# Side-chain changes in a nanobody directed at a Rickettsia TfoX/Sxy family protein

The site on this Rickettsia TfoX/Sxy family protein poses a mixed chemical problem. Nonpolar side chains lie among glutamates and lysines, across strands, loops and part of a helix. Covering such a surface displaces water, which is favorable over hydrocarbon but costly for any polar group left without a partner.

Target sequence: MFGGYGIYKGGVMIGIIKSNELYFKSDLSTYEYFQSFGSEPFVYQSKGKLVTLSYWKVLSEIMEDQELLGKWFKLALNAAINSQKKK

Starting nanobody sequence: QVQLQESGGGLVQAGGSLRLSCAASGSGYRIVAMGWYRQAPGKEREFVATISSGGRTDYADSVKGRFTISRDNAKNTVYLQMNSLKPEDTAVYYCAVLVLSRYSDDYGLNYWGQGTQVTVSS

Here is the predicted structure of the unmutated complex.
């Protein structure tokens, strides 16, 4: 376990919190959009290697902008739902 | 893919310092984290330090306060400054690089250097 907390909407994990930082779920269709703001994915080490999760940091300027935050949330929810369908 | 070139290992007396470098090159990849692991004979590979592309760092407890990881994003180069070295730090040090997979949203790919020997004499 990465030592953080999951955030759920409707039973679907849409984000994580680690060390007072919020990360939102991404997928192959959305990560470049998050990256364009200078965000980065969550990374931790486990079992002798580096691991990334498809969750990208919600930057302070996003947290402070209701329109952007709403868009990031919607993208995260859609990515999380689509990830469940792949299983 | 990703090519890694490590340097800076060697023999040093206890209490001394070394600085390791690892440059990543290649095309068609995005690096999201770089780090260092080490392996002493007869032991499992051990985490040392990691730095994300945004500058977040993490360290193994055994090296906190003595080792500092840093990164030059323009050069895709990670550094490990090792101070106050102890014989217990003797190991082969491996550079690790994590890149995004273009085929899955659930994992990245790890690349490893060939290792550089650090030997700390008492």
């Amino acid at each position: 376990m990465f030592g953080g907390y999951g955030i759920y909407k409707g039973g679907v994990m849409i984000g994580i919190i680690k060390s007072n930082e919020l990360y939102f779920k991404s997928d192959l269709s959305t990560y470049e959009y998050f990256q364009s703001f200078g965000s980065e994915p969550f990374v931790y080490q486990s079992k002798g290697k580096l691991v990334t999760l498809s969750y990208w940091k919600v930057l302070s300027e996003i947290m402070e902008d209701q329109e952007l935050l709403g868009k990031w949330f919607k993208l995260a929810l859609n990515a999380a739902i689509n990830s469940q369908k792949k299983k | 893919q990703v090519q890694l070139q490590e340097s800076g290992g060697g023999l040093v007396q206890a209490g001394g310092s070394l600085r390791l470098s690892c440059a990543a090159s290649g095309s068609g990849y995005r690096i999201v984290a770089m780090g260092w692991y080490r392996q002493a004979p007869g032991k499992e590979r051990e985490f040392v330090a990691t730095i994300s592309s945004g500058g977040r760092t993490d360290y193994a407890d055994s090296v906190k306060g003595r080792f500092t990881i840093s990164r030059d994003n323009a050069k895709n180069t990670v550094y490990l400054q090792m101070n106050s070295l102890k014989p217990e730090d003797t190991a082969v040090y491996y550079c690790a690089v994590l890149v995004l997979s273009r085929y899955s949203d659930d994992y990245g790919l790890n690349y490893w250097g060939q290792g550089t020997q650090v030997t700390v004499s008492s």

Residues are numbered sequentially along each chain, not by an antibody convention. All structures are computed, so every effect on binding is a prediction rather than a measurement. Each round mutates the current lead, initially the starting nanobody.

## 1. G35S, G54D, G108R

In the G35S/G54D/G108R variant, the predicted interaction with the target is greatly weakened. No reliable complex emerges. In the current lead, the backbone of binder Gly54 in CDR2 hydrogen-bonds to target Glu40, so aspartate may introduce charge repulsion. Binder Gly35 and Gly108 graze target Leu50 and Thr52, respectively, and their new side chains could also contribute.

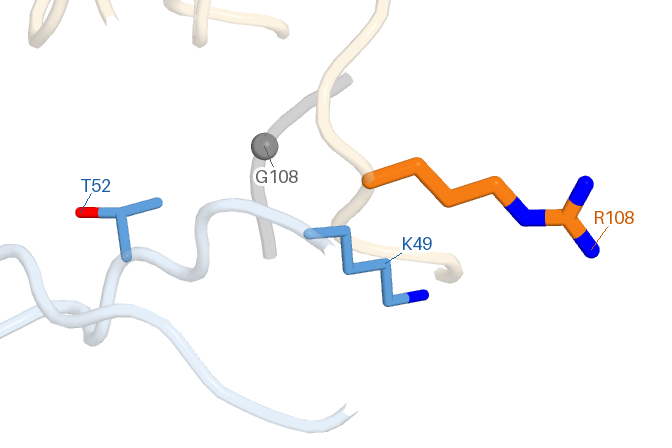
G108R overlaid on the earlier pose, with the old residue in gray, the new in orange, and target Lys49 and Thr52 in blue. Here and below, any dashes link polar atoms that lie close in one sampled model; the discussion ignores those that don't recur across predictions.

## 2. S104D, Y107A, G108V

Put simply, S104D, Y107A and G108V are predicted to make the binder hold the target far less tightly. The original CDR3 residues only brush target Leu28 or Thr52, and the variant cannot be placed reliably, so contacts do not explain the loss. Replacing flexible glycine with branched valine may alter the loop's shape.

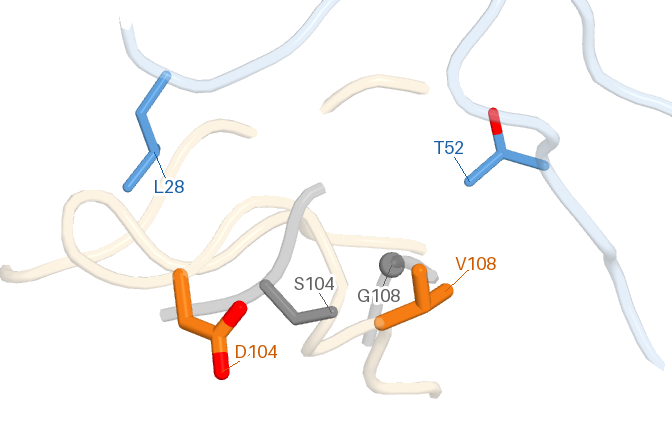
G108V and S104D, shown with target Leu28 and Thr52.

## 3. V32I, L98I, D105P

Carrying V32I, L98I and D105P, the binder improves on the current lead in predicted binding. In CDR1, Ile32 keeps valine's contact with target Pro41 and also reaches Glu40 and Val43, plausibly burying more surface. Binder Ile98, like leucine, rests against target Val43, Leu50, Val51 and Thr52. Binder Pro105 meets target Tyr31, whereas aspartate lay against Asp27, Leu28 and Ser54, so repulsion between acids may be relieved.

Binder Arg30 gains a salt bridge to target Glu40, while CDR2 loses hydrogen bonds to it. All three mutations are carried forward, their separate contributions unresolved.

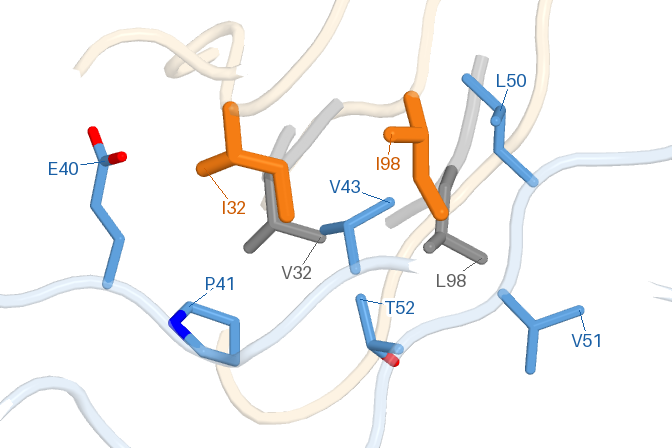
L98I and V32I, shown with target Glu40, Pro41, Val43, Leu50, Val51 and Thr52.

## 4. I98F, L100I, P105F

The I98F/L100I/P105F variant seems, as modelled, to bind much less strongly than the current lead. It adopts no dependable pose. Binder Ile98 sits against the target strands bearing Val43 and Leu50, where a phenyl ring may not fit. The other mutations alter binder Leu100, beside target Pro41 and Trp56, and binder Pro105, beside target Tyr31, so the cause is not isolated.

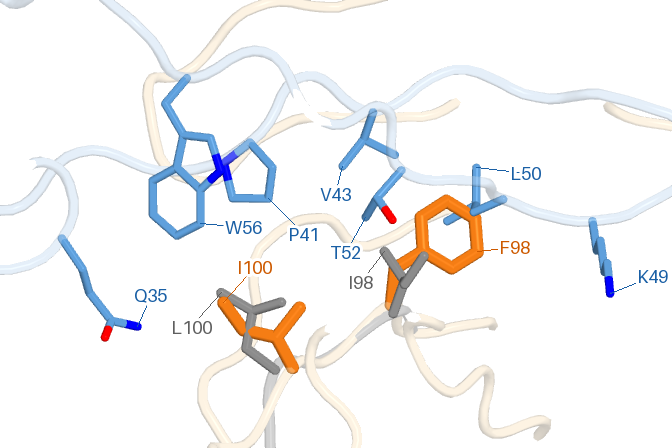
I98F and L100I overlaid on the earlier pose, with target Pro41, Val43, Leu50, Thr52 and Trp56.

## 5. I31T, I98S, L100V

Relative to the current lead, I31T, I98S and L100V are predicted to strongly disfavor complex formation. The binding mode becomes uncertain. Binder Ile31 only skims target Glu40, but binder Ile98 and Leu100 cover largely nonpolar target surface, including Val43, Leu50 and Trp56. Polar serine and shorter valine probably cover it less well.

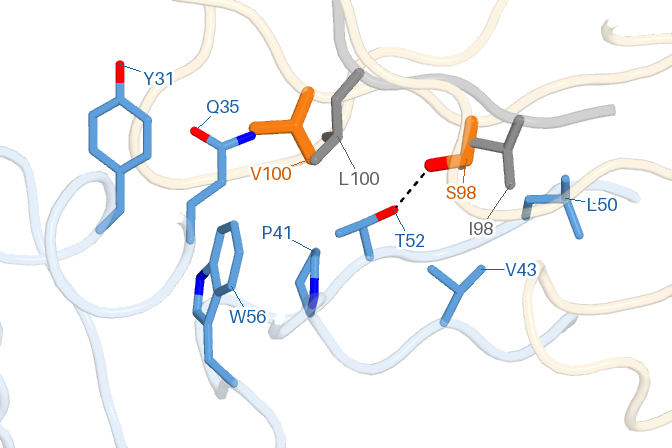
I98S and L100V, shown with target Pro41, Val43, Leu50, Thr52 and Trp56.

## 6. R30L, P105E, N110L

In the R30L/P105E/N110L variant, the computed interaction is sharply weakened. With no credible complex, the explanation rests on the old contacts. Leucine cannot reproduce the salt bridge from binder Arg30 to target Glu40, and its side chain offers no hydrogen bond where binder Asn110 meets the target Leu50 backbone. Binder Glu105 also brings charge to a position beside target Tyr31.

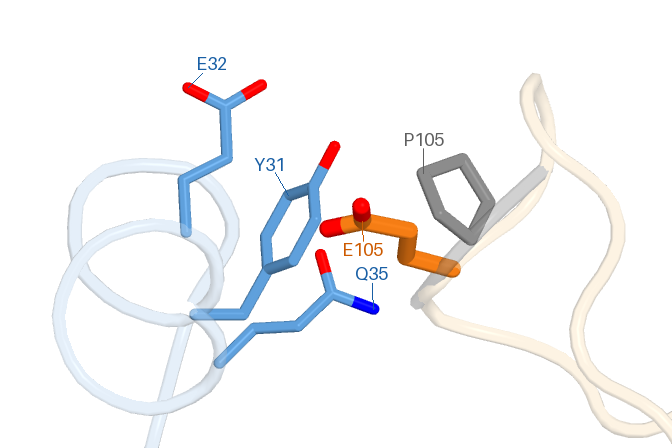
P105E overlaid on the earlier pose, with target Tyr31, Glu32 and Gln35.

## 7. A33V, R56S, L100P

In short, A33V, R56S and L100P are expected to loosen binding greatly. The variant finds no clear docking position. Serine lacks the charge and reach with which binder Arg56 in CDR2 pairs with target Glu21 and bonds to the Val43 backbone. Binder Val33 may crowd target Val43, and binder Pro100 may distort CDR3 where leucine meets target Pro41 and Trp56.

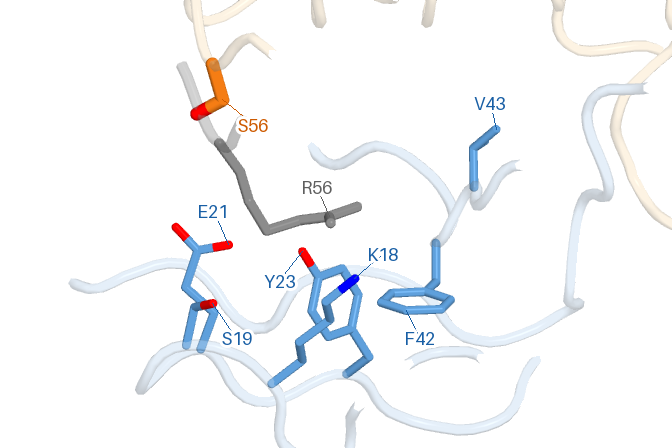
R56S, shown with target Ser19, Glu21, Phe42 and Val43.

## 8. A96T, P105S, G108E

With A96T, P105S and G108E, the binder is impaired in predicted binding relative to the current lead. Binder Thr96 gains closer contact with target Leu50, and binder Glu108 touches target Val51 and, like the glycine before it, hydrogen-bonds to Thr52. However, binder Ser105 loses proline's contact with target Tyr31, and hydrogen bonds from binder Tyr37 to target Gln45 and from binder Arg56 to target Val43 disappear. These losses apparently outweigh the gains.

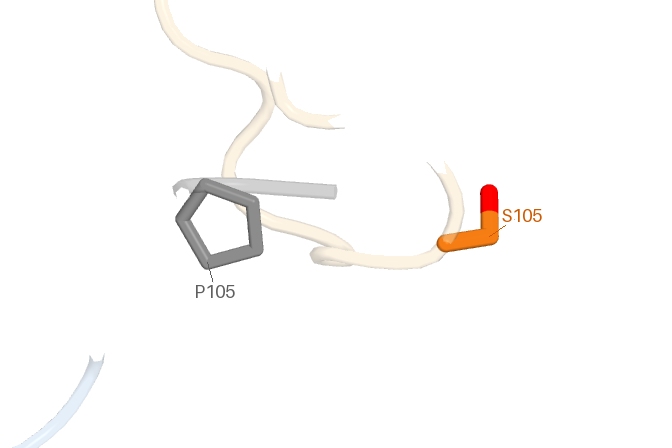
P105S, with the old binder overlaid on the new pose and no target residue near enough to draw.

## 9. R30S, L100V, D106E

The R30S/L100V/D106E variant appears, by prediction, to bind less strongly than the current lead. Binder Ser30 hydrogen-bonds to target Gln35 but forfeits the Glu40 salt bridge. Binder Val100 no longer reaches target Pro41 or Trp56, suggesting that valine is too short. Binder residue 106 shifts from resting on target Leu28 and Tyr31 to bonding with the Leu28 backbone, where it lies against the similarly charged Asp27.

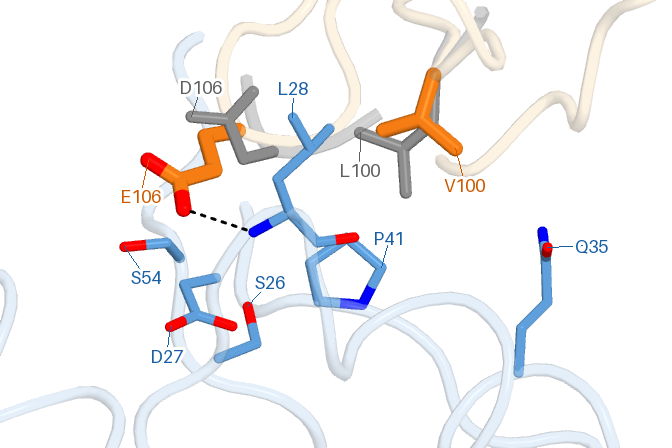
D106E and L100V, with the old binder overlaid on the new pose beside target Asp27, Leu28, Gln35 and Pro41.

## 10. L100I, Y103R, D106L

Compared with the current lead, L100I, Y103R and D106L seem to favor formation of the modelled complex. Binder Ile100 preserves the contacts with target Pro41 and Trp56, and neither residue at binder position 103 engages the target consistently. Binder Leu106 lies against target Asp27, Leu28 and Ser54, whereas aspartate met Leu28 and Tyr31.

Exchanging an acid for hydrocarbon near target Asp27 and Leu28 is a plausible benefit, although it is not tested alone. All three mutations are carried forward, despite lost contacts from binder Arg56 to target Phe42 and from binder Ile98 to target Val43.

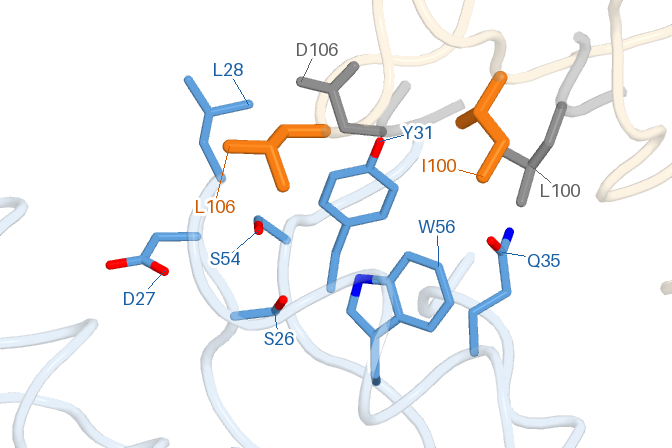
D106L and L100I, shown with target Asp27, Leu28, Tyr31, Ser54 and Trp56.

## 11. I31F, P105I, G108D

In the I31F/P105I/G108D variant, the predicted interaction is much weaker. Binder Phe31 finds no lasting partner, binder Ile105 keeps target Tyr31 while exchanging Leu28 for Trp56, and binder Asp108 hydrogen-bonds to target Thr52. These contacts do not account for so large a decline. Removing both proline and glycine may change the preferred conformation of CDR3.

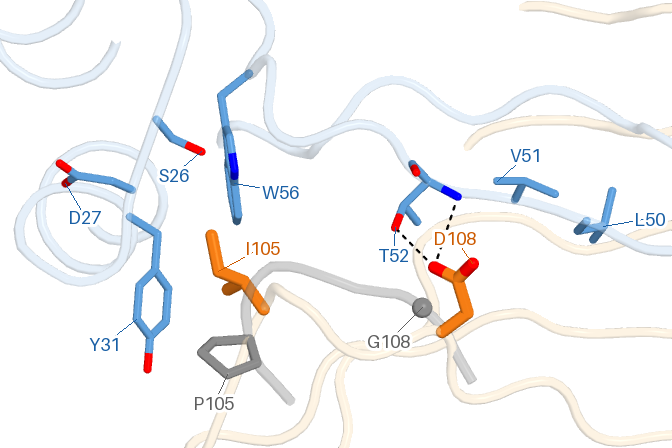
P105I and G108D, shown with target Tyr31, Val51, Thr52 and Trp56.

## 12. S53A, G54K, I98F

Put plainly, S53A, G54K and I98F make the predicted grip on the target far looser. No trustworthy pose results. Alanine removes the hydroxyl through which binder Ser53 bonds to target Glu40, while lysine replaces a glycine that has no persistent contact. Binder Phe98 again accompanies a large loss, strengthening the inference that a ring fits poorly against target Leu50, Val51 and Thr52.

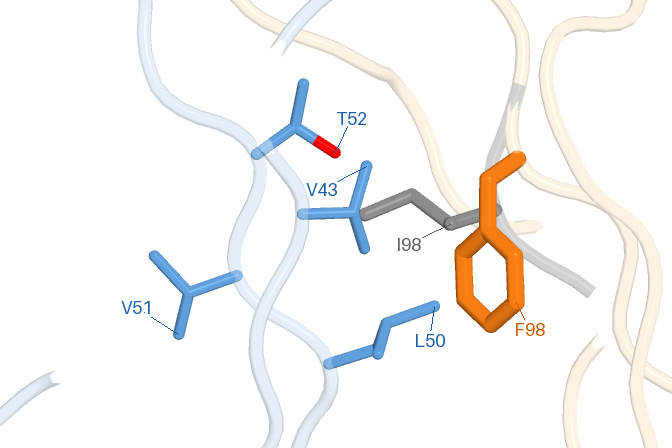
I98F, shown with target Val43, Leu50, Val51 and Thr52.

## 13. I32P, T50G, I100T

Carrying I32P, T50G and I100T, the binder falls far below the current lead in computed binding. Its placement is unresolved. Proline may reshape CDR1 where binder Ile32 covers target Glu40, Pro41 and Val43, and binder Thr100 offers target Trp56 less hydrocarbon. Binder Thr50 scarcely reaches target Leu50, so any effect of glycine there is probably indirect.

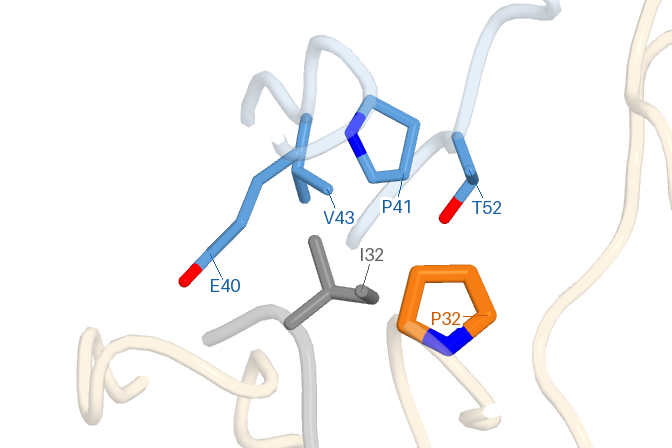
I32P, shown with target Glu40, Pro41, Val43 and Thr52.

## 14. I32Y, Y107F, G108H

Modelling suggests that the I32Y/Y107F/G108H variant binds far less strongly than the current lead. No well-defined complex forms. Binder Tyr32 may be too bulky for the space beside target Pro41 and Val43, and histidine may disturb the backbone geometry that lets binder Gly108 bond to target Thr52. Y107F removes a hydroxyl from a residue with only marginal contact.

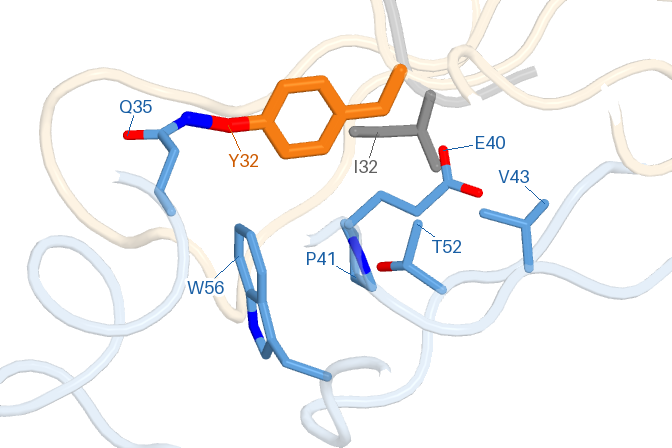
I32Y, shown with target Glu40, Pro41, Val43, Thr52 and Trp56.

## 15. R30F, G54R, L106Q

Relative to the current lead, R30F, G54R and L106Q are predicted to favor complex formation. Binder Phe30 retains contact with target Gln35 but gives up the Glu40 salt bridge. Binder Arg54, replacing an unengaged glycine, hydrogen-bonds to the target Gly38 backbone, lies along Glu40 and Leu59, and bonds to Glu40 through its own backbone. Binder Ser52 regains its bond to target Glu40, and framework Tyr37 adds one to the target Leu50 backbone.

These gains seem to outweigh the like charge of nearby target Lys57 and a looser CDR3, in which Gln106 only grazes the target and Gly108 loses its bond to target Thr52. All three mutations are carried forward.

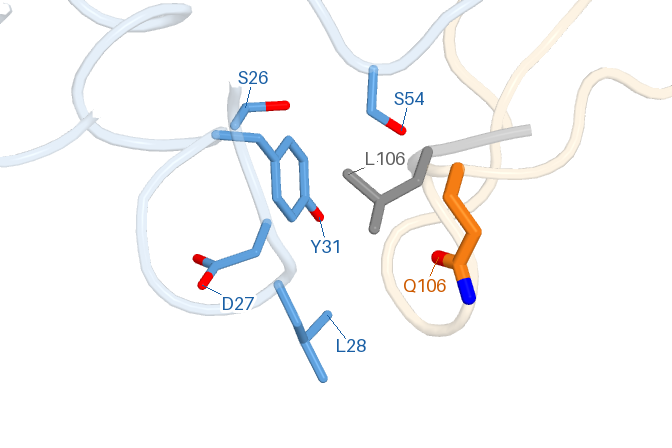
L106Q, shown with target Asp27, Leu28, Tyr31 and Ser54.

## 16. F30T, A33I, R103W

In the F30T/A33I/R103W variant, the modelled interaction is severely weakened. The binder has no convincing position on the target. Its Ala33 already touches target Val43, so isoleucine may overfill that space, as valine may in round 7. Losing the binder Phe30 ring beside target Gln35, or placing tryptophan near target Leu28, could also matter.

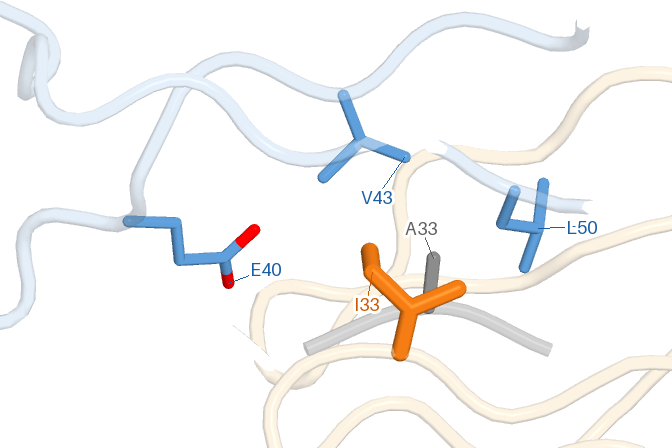
A33I, shown with target Glu40, Val43 and Leu50.

## 17. F30R, I98L, Q106D

Simply stated, F30R, I98L and Q106D are predicted to make the binder hold less tightly. Each restores a starting residue. Binder Arg30 bonds to target Gln35 without recovering the Glu40 salt bridge, binder residues 98 and 106 keep the same partners, and binder Asn110 loses contact with target Lys49. These modest differences do not clearly explain the decline.

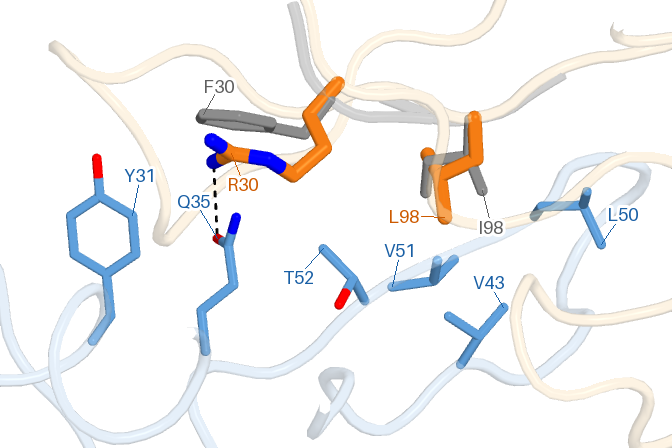
I98L and F30R, shown with target Gln35, Val43, Leu50, Val51 and Thr52.

## The final design and the target's preferences

The round 15 variant is the best overall, with predicted binding far better than that of the starting nanobody. It carries R30F, V32I, G54R, L98I, L100I, Y103R, D105P and D106Q.

Final sequence: QVQLQESGGGLVQAGGSLRLSCAASGSGYFIIAMGWYRQAPGKEREFVATISSRGRTDYADSVKGRFTISRDNAKNTVYLQMNSLKPEDTAVYYCAVIVISRRSPQYGLNYWGQGTQVTVSS

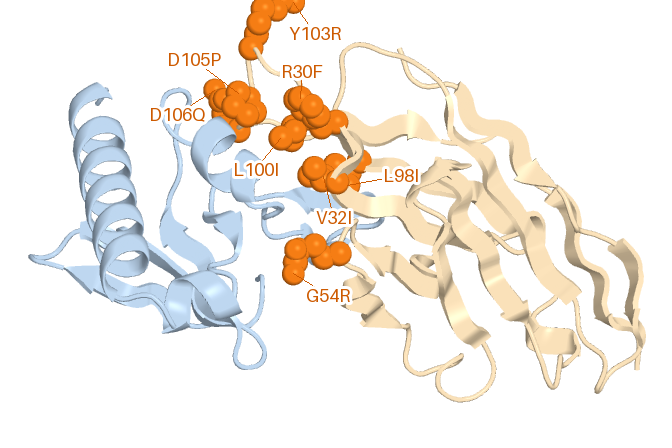
The final complex, with the target in pale blue, the binder in pale orange, and side chains that differ from the start as orange spheres.

The predictions favor medium-sized aliphatic side chains at the center of the interface: binder Ile32 against target Pro41 and Val43, binder Ile98 against target Val43 and Leu50 through Thr52, and binder Ile100 against target Trp56. Around them, small binder Ala33 meets target Val43, binder Phe30 meets target Gln35, and binder Pro105 covers target Leu28 and Tyr31.

Polar groups complete the modelled interface. Binder Ser52, Ser53 and Arg54 hydrogen-bond to target Glu40, and binder Arg56 pairs with target Glu21. Binder Tyr37 and Asn110 bond to the target backbone along Lys49 and Leu50, while framework Phe47 and Trp112 rest on target Gln45 and Lys49, respectively.

Because the mutations come in groups, single-position preferences remain inferences. With that limit, the predictions favor keeping binder Pro105 and Gly108 and using an uncharged residue at 106. They argue against aromatic rings at binder positions 32 and 98, larger residues at 33, shorter or polar residues at 98 and 100, and an acid at 54 facing target Glu40.